# Antibody Fv mutations at an interface with acetolactate synthase

Target, acetolactate synthase from Gammaproteobacteria: MTNNKHNETPVAHLSLICTSNSILLERLLQIVRYRGFQVLNMSSNDLDNGDTEVNFLVKGQAKLTTLKKSLETLIDVQQCYLTDDKAKLATLLEMGFSSMNNPFIGNSAQQQAVG

Starting Fv, numbered sequentially along each chain: VH: QVQLQQSGAELVKPGASVKLSCKASGYTFTYEEMYWVKQRPGQGLEWIGEIDPDEGDTNFNEKFKSKATLTVDKSSSTAYMQLSSLTSEDSAVYYCTRTGFNDYWGQGTLVTVSA VL: DIQMTQSPASLSVSVGETVTITCRASENVYNKFAWYQQKQGKSPQLLVYAARTLADGVPSRFSGSGSGTQYSLKINSLQSEDFGSYYCQHYYKGTRTFGGGTKLEIK

A model of the two together, with the target as the first chain:
Amino acid sequence: MTNNKHNETPVAHLSLICTSNSILLERLLQIVRYRGFQVLNMSSNDLDNGDTEVNFLVKGQAKLTTLKKSLETLIDVQQCYLTDDKAKLATLLEMGFSSMNNPFIGNSAQQQAVG
Amino acid sequence: QVQLQQSGAELVKPGASVKLSCKASGYTFTYEEMYWVKQRPGQGLEWIGEIDPDEGDTNFNEKFKSKATLTVDKSSSTAYMQLSSLTSEDSAVYYCTRTGFNDYWGQGTLVTVSA
Amino acid sequence: DIQMTQSPASLSVSVGETVTITCRASENVYNKFAWYQQKQGKSPQLLVYAARTLADGVPSRFSGSGSGTQYSLKINSLQSEDFGSYYCQHYYKGTRTFGGGTKLEIK
């Protein structure tokens, strides 16, 4: 059977404000994977007030609101927002690369920006 | 631009019902819960309840559980609140508001219950 | 139900003064806590969420603090546009409760 559904898999941005702790990122990533989403990009920045801002760029066929609710149940997650605004996503990808030292996206992402 | 546009003022008799609307634009309606707030003249804010516009799940302040019914119409990006068995205590301004990264409130709908 | 006790109920102050408004929750709300401003005749506006994160566009003279059951909103160097009503809110466990409000008036 030939499936002629060539829809773009929706890409969404999750922005989180979290209480900092040493296993925060592992816990967040476990939930994202458990809910069936691929992480395309991620950044984590400590805020001046002692909290951590985490940004995910995700895609997947599963329900985004289920992922959002799963993250929001964590004591350490103070707020979680969803958006599919492409201009905002592009800005966050650029900021994430320039402000985050991620070994999984280091050289290749920077080389793409040179192009 | 995110906007929550509420329906116009209502003048209703005791014992009647009224259905208020809140039309959302400028964001993906199903990504964030919509909640409703009551404010009597010269009084503070009371949370009525919220609805997940994707699944239709609701959660209420116990005070309003038998007073208010929340629904959505995804195709028009519109949230509704029906208030039943109106009394003078229901005379108030009612706001819809979206949870999320940026806080957005409707302009309010005045409901006046008068014999 | 989580009760919210906000104080003071009203406050008369002059431009340039520093103001602190407090709110006590009846149980730990884990920094799932917000502050709102409402000017006369207008819809409320978010000032602070996550206990101490300023909403976009909010001037830095506003700050939130606290944890557990005790939270505060501080306004440094009060401006004339800051007069109005202020409400705390928790949003823990899928419910939301506002405090009773603080009316901030010009002296």

All structures and binding effects here are computed estimates that only experiments could confirm.

## Heavy CDR1

Step 1 was heavy p.Tyr31Arg, and computed binding went up. The tyrosine had rested against target Leu64, Leu82, Thr83 and Asp84. Arginine stayed against both leucines and added a hydrogen bond to the backbone of target Val11, so its long stem and polar tip probably suited this mixed surface. Light Asn31 and Lys32 also settled against target Gln78, while heavy Asp52 and Asp54 each gave up an interaction. The variant became the parent sequence.

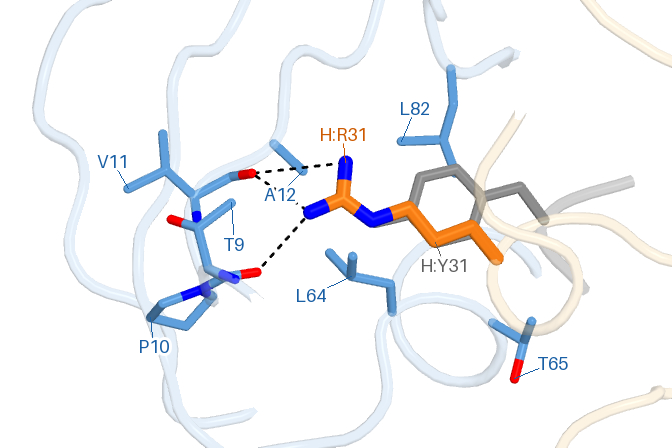
Heavy p.Tyr31Arg near target Val11, Leu64 and Leu82, with the old side chain gray, the new one orange and target residues blue. Only one of the repeated predictions is pictured each time, with dashes for its possible hydrogen bonds; the text counts only contacts that most of the models share.

Step 2, heavy p.Tyr27Phe, left computed binding essentially unchanged. Either ring only grazed target Asp84, suggesting that the hydroxyl contributed little. The mutation was not kept.

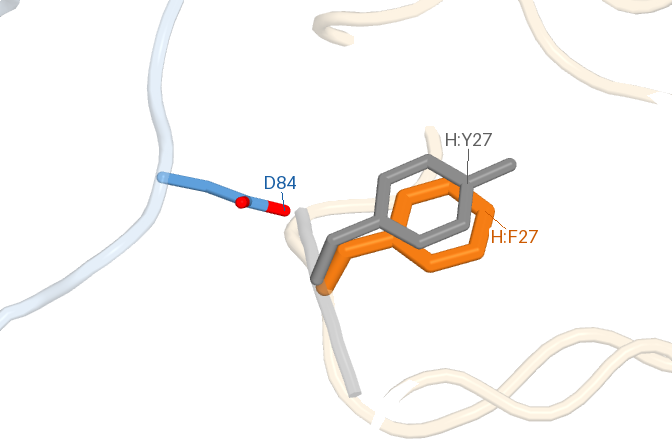
Heavy p.Tyr27Phe beside target Asp84.

With heavy p.Thr28Pro + p.Thr30Ser in step 3, the modelled interaction stayed about the same. Heavy Thr28 had no stable contact in the parent sequence, and proline merely brushed target Asp84. Heavy position 30 skimmed target Thr65 as either threonine or serine. These peripheral changes were dropped.

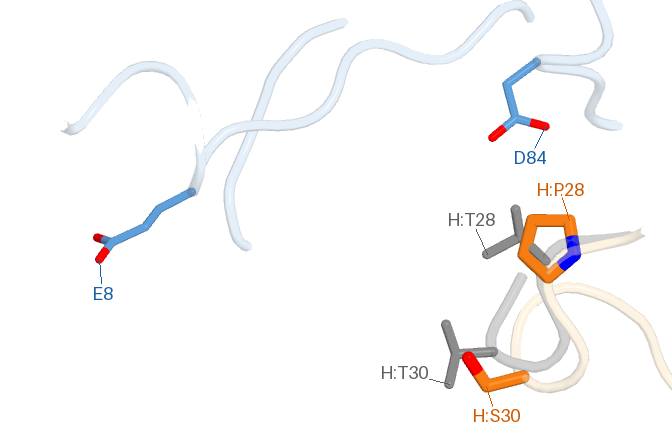
Heavy p.Thr28Pro + p.Thr30Ser with target Glu8 and Asp84.

## The light-chain face and its heavy-chain neighbours

Step 4, light p.Tyr49Trp + p.Thr53Lys, was predicted to weaken binding greatly. Light Tyr49, a framework residue, had lain against target Gln79 and Tyr81 and hydrogen-bonded to the latter. Light Thr53 in CDR2 had only brushed target Ile17 and Asn49. The variant could not be placed reliably, so its new contacts were unknown. Tryptophan is bulkier and lacks the hydroxyl, which may have mattered, but lysine could also have been responsible. Neither was kept.

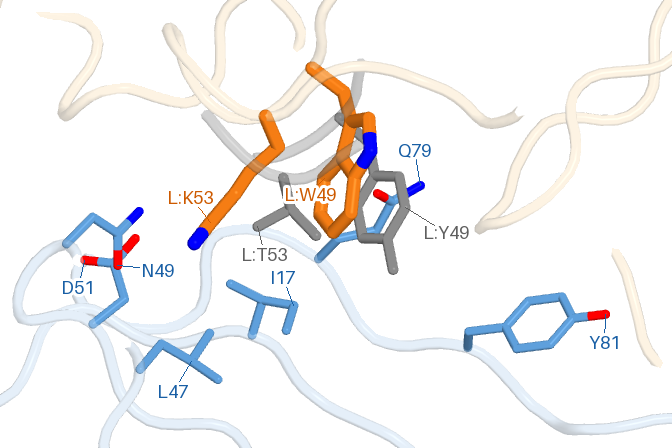
Light p.Tyr49Trp + p.Thr53Lys near target Ile17, Asn49, Gln79 and Tyr81.

Step 5 combined heavy p.Thr28Arg + light p.Lys32Ile, and computed binding fell sharply. Light Lys32 in CDR1 had hydrogen-bonded to the backbone of target Glu72, Leu74 and Val77 while lying against Ile75 and Gln78. An ammonium group suits the exposed carbonyls at a helix end, and isoleucine offers no substitute. That seemed a likelier cause than the change at peripheral heavy Thr28, though the variant, which was discarded, gave no dependable structure to check.

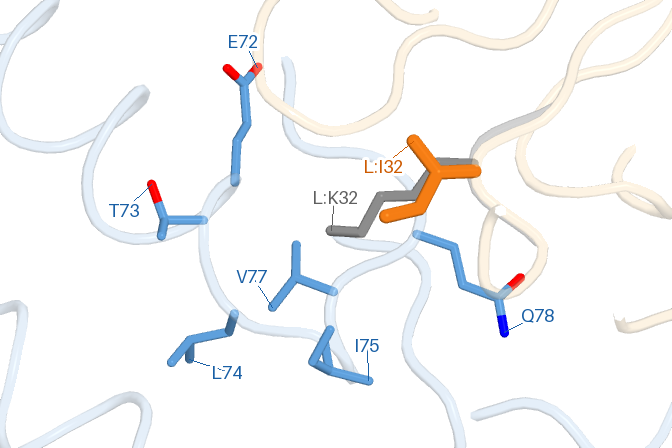
Light p.Lys32Ile overlaid on the parent pose, near target Glu72, Leu74, Ile75, Val77 and Gln78.

In step 6, heavy p.Arg31Tyr + light p.Asn31Arg made the modelled interaction weaker. The restored tyrosine touched target Leu64, Leu82 and Asp84 but lacked the bond to Val11. The new light Arg31 traded packing on target Gln78 for a hydrogen bond to Thr19 and a salt bridge with Asp51, and light Lys32 also left Gln78. Given step 1, removing the heavy-chain arginine probably contributed to the drop. The parent sequence stayed.

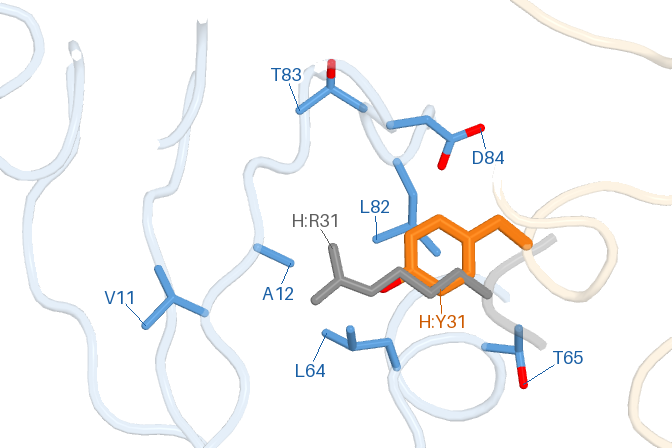
Heavy p.Arg31Tyr near target Val11, Leu64, Leu82 and Asp84.

Light p.Thr53Asp + p.Tyr92Ile, step 7, left the Fv far less likely to bind, by the model. Light Tyr92 in CDR3 had covered target Ile75, which a shorter, branched side chain might not reach. Aspartate at light 53 may also have been repelled by the acidic target residues around Asn49. With no trustworthy placement, both explanations remained guesses, and the pair was set aside.

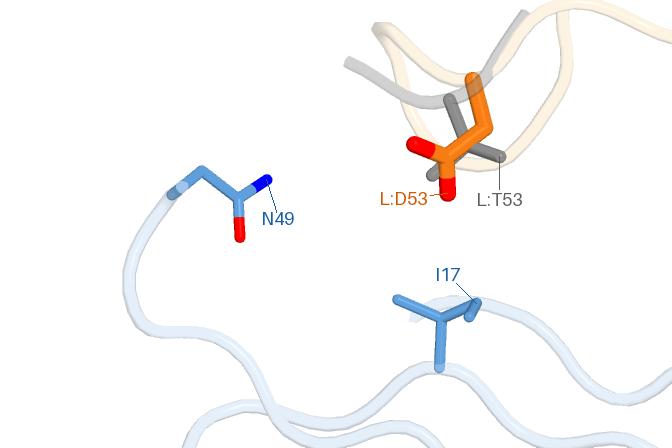
Light p.Thr53Asp beside target Ile17 and Asn49.

Step 8 tried heavy p.Glu32Arg + light p.Tyr92Val, and computed binding went down steeply. Heavy Glu32 had formed a salt bridge with target Lys68 and a hydrogen bond to the backbone of Leu82. Arginine would put like charges together there, while valine removed the light-chain ring that had covered target Ile75. Either could explain why no convincing complex emerged, and neither was carried forward.

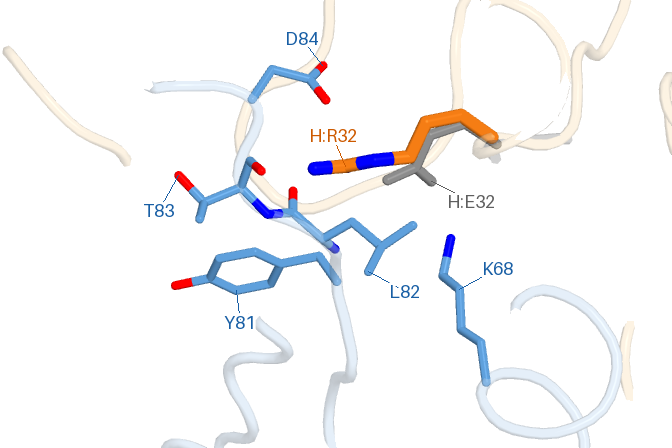
Heavy p.Glu32Arg overlaid on the parent pose, near target Lys68, Tyr81 and Leu82.

Heavy p.Phe101Met + light p.Lys32Trp, in step 9, was predicted to weaken binding severely. Heavy Phe101 in CDR3 had sat against target Tyr81, and methionine gave up that aromatic pairing. Tryptophan was presumably a poor match for the backbone carbonyls that light Lys32 had engaged. The variant's position on the target was unresolved, and it was dropped.

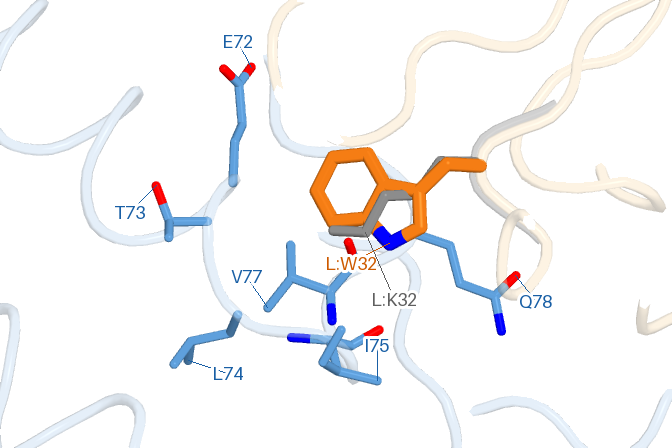
Light p.Lys32Trp overlaid on the parent pose, near target Glu72, Leu74, Val77 and Gln78.

For step 10, light p.Tyr30Trp + p.Lys32Leu, the modelled interaction became much weaker. Both original CDR1 residues had touched target Ile75. The replacements could in principle still pack there, but a leucine side chain cannot donate hydrogen bonds to the target backbone. No reliable structure separated that loss from possible crowding by tryptophan, and the parent sequence stood.

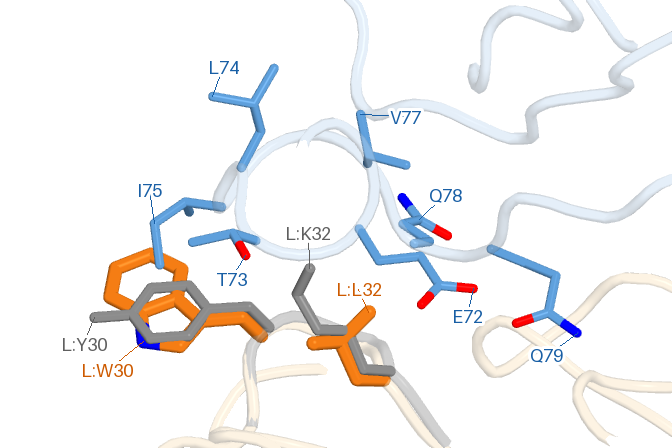
Light p.Tyr30Trp + p.Lys32Leu overlaid on the parent pose, near target Leu74, Ile75, Val77 and Gln78.

## Heavy CDR1 and the CDR3 loops

Step 11 was heavy p.Tyr27Lys, and computed binding dropped sharply. The tyrosine had hardly reached target Asp84, and the variant had no credible placement, so contacts did not explain the result. Since phenylalanine had been tolerated, an aromatic ring here may support the shape of heavy CDR1. Tyrosine was retained.

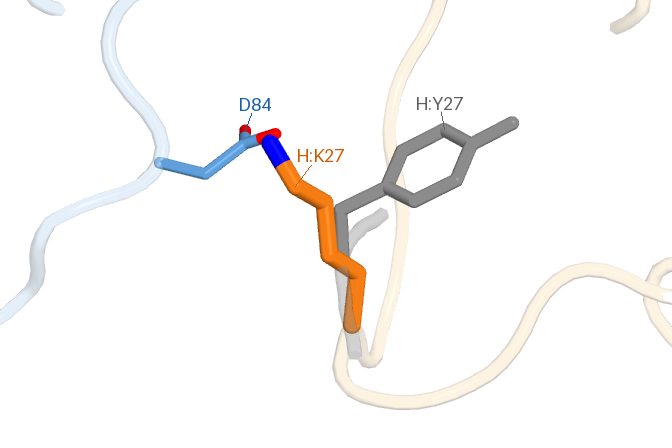
Heavy p.Tyr27Lys overlaid on the parent pose, beside target Asp84.

In step 12, heavy p.Gly100Ser + light p.Tyr91Arg was predicted to strengthen binding. The glycine had only grazed target Tyr81, whereas serine hydrogen-bonded to Glu72 and the backbone of Cys80. Light Tyr91 had bonded to the backbone of target Gln78 and leaned on Gln79; arginine instead hydrogen-bonded to Gln79. Both CDR3 substitutions plausibly suited the polar groups along this strand, though their shares could not be separated. This variant became the parent sequence.

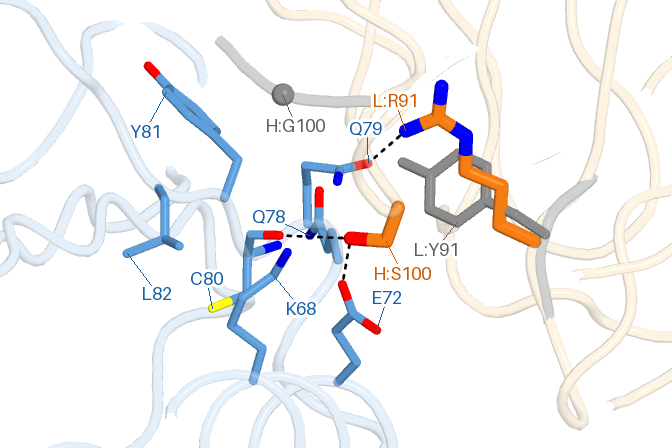
Heavy p.Gly100Ser + light p.Tyr91Arg near target Glu72, Gln78, Gln79 and Cys80.

Step 13, heavy p.Phe101Ala + light p.Lys32Arg, made the Fv much less likely to bind, by the model. Alanine still touched target Tyr81 but no longer reached Gln79. Arginine preserved the backbone bonds to target Glu72, Leu74 and Val77 but lost the packing on Ile75. Heavy Thr28 gained a hydrogen bond to target Asp84, while heavy Glu32 lost its salt bridge with Lys68. Keeping those backbone bonds was evidently not enough, and the missing phenyl ring may have been costly. The pair was not kept.

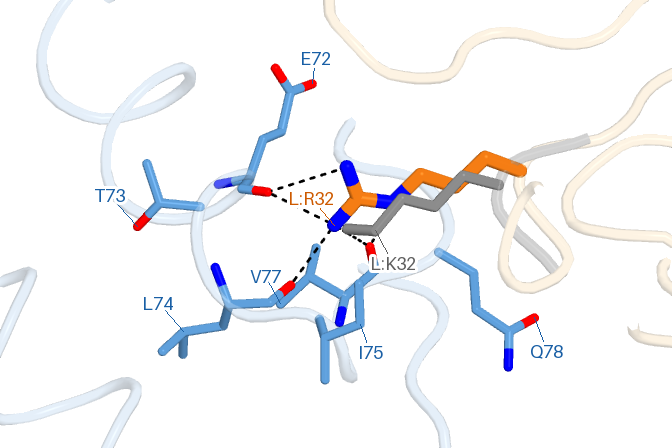
Light p.Lys32Arg near target Glu72, Leu74, Ile75, Val77 and Gln78.

Step 14 applied heavy p.Arg31Tyr + light p.Asn31Arg to the updated parent sequence, and computed binding went far down. Tyrosine packed on target Leu64, Leu82, Thr83 and Asp84 and hydrogen-bonded to Asp84, but the Val11 bond vanished. Light Arg31 again reached target Thr19 and Asp51. The Fv shifted, bringing heavy Glu33 close to the like-charged target Glu72 and removing packing by heavy Glu32 on Leu82 and light Lys32 on Gln78. Those costs may have outweighed the new bonds, and the variant was discarded.

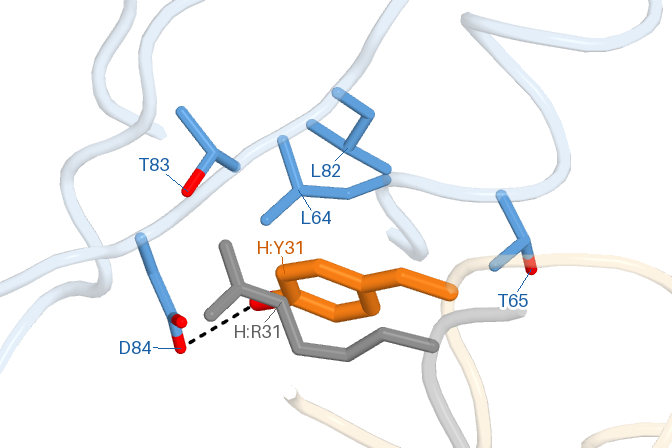
Heavy p.Arg31Tyr with the earlier binder overlaid on the new pose, near target Leu64, Leu82, Thr83 and Asp84.

## Around target Lys63, Asp51 and Tyr81

Heavy p.Asp54Trp, step 15, had no clear effect on computed binding. Tryptophan in CDR2 kept the packing against target Lys63 but could not keep the salt bridge. Heavy Asp52 and Asp57 paired with that lysine instead, which probably compensated. The parent sequence was unchanged.

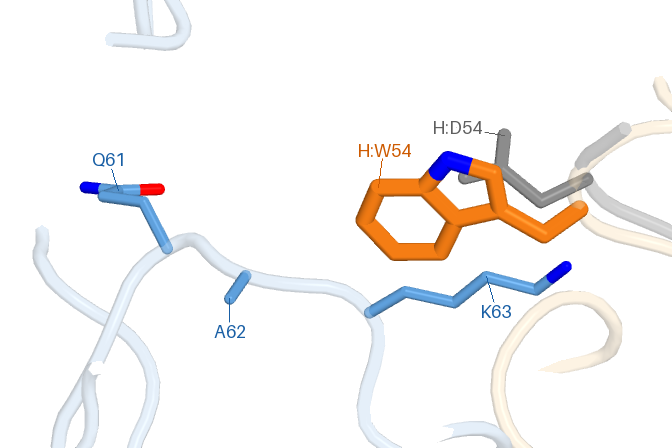
Heavy p.Asp54Trp near target Gln61, Ala62 and Lys63.

With heavy p.Thr99Glu + light p.Asn31Lys in step 16, the modelled interaction got stronger. Light Lys31 formed a salt bridge with target Asp51 while keeping the packing on Gln78, which arginine had given up. Heavy position 99 went from grazing target Lys68 to grazing Gln79 and Tyr81. Heavy Phe101 gained target Thr83, light Arg91 bonded to Tyr81, and light Arg52 paired with Asp48, although light Tyr49, Ala50 and Arg52 each lost a contact. The lysine offered the more direct explanation, but was never tested alone. Both mutations were kept.

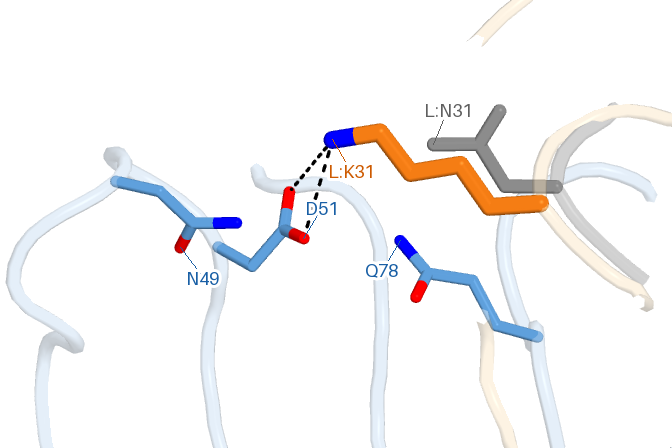
Light p.Asn31Lys near target Asn49, Asp51 and Gln78.

## What the target wants from a binder

The best design carried heavy p.Tyr31Arg + p.Thr99Glu + p.Gly100Ser and light p.Asn31Lys + p.Tyr91Arg. It had a confidently modelled interface and far stronger predicted binding than the starting Fv.

Final sequence: VH: QVQLQQSGAELVKPGASVKLSCKASGYTFTREEMYWVKQRPGQGLEWIGEIDPDEGDTNFNEKFKSKATLTVDKSSSTAYMQLSSLTSEDSAVYYCTRESFNDYWGQGTLVTVSA VL: DIQMTQSPASLSVSVGETVTITCRASENVYKKFAWYQQKQGKSPQLLVYAARTLADGVPSRFSGSGSGTQYSLKINSLQSEDFGSYYCQHRYKGTRTFGGGTKLEIK

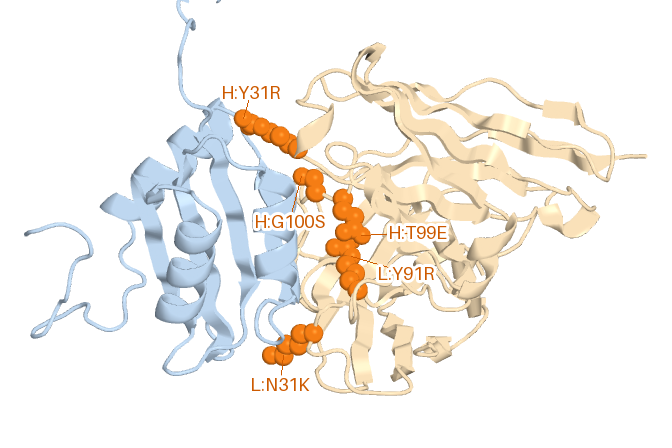
The final complex, with the target pale blue, the binder pale orange and side chains that differ from the start as orange spheres.

The predictions favored arginine at heavy 31, the only gain isolated by a single mutation. In the final model it lay against target Leu64 and formed a salt bridge with Asp84, in place of its earlier Val11 bond. They also favored complementary charges on the flanks: acidic heavy Glu33, Asp52 and Glu55 facing target Lys69 and Lys63, and basic light Lys31 and Arg52 facing target Asp51 and Asp48.

In the centre, the favored designs kept light Lys32 against the backbone of target Glu72, Leu74 and Val77. They had aromatic rings at heavy 101 and light 49 against target Tyr81, and at light 30 and 92 against Ile75. Light Arg91 supplied hydrogen bonds to target Gln79 and Tyr81, and arrived together with a small polar residue at heavy 100.

The predictions argued against lysine in place of the ring at heavy 27. They also disfavored replacing light Lys32, shrinking heavy Phe101 or light Tyr92, reversing the charge of heavy Glu32, and altering light Tyr49 or Thr53, although each of those warnings came from paired mutations.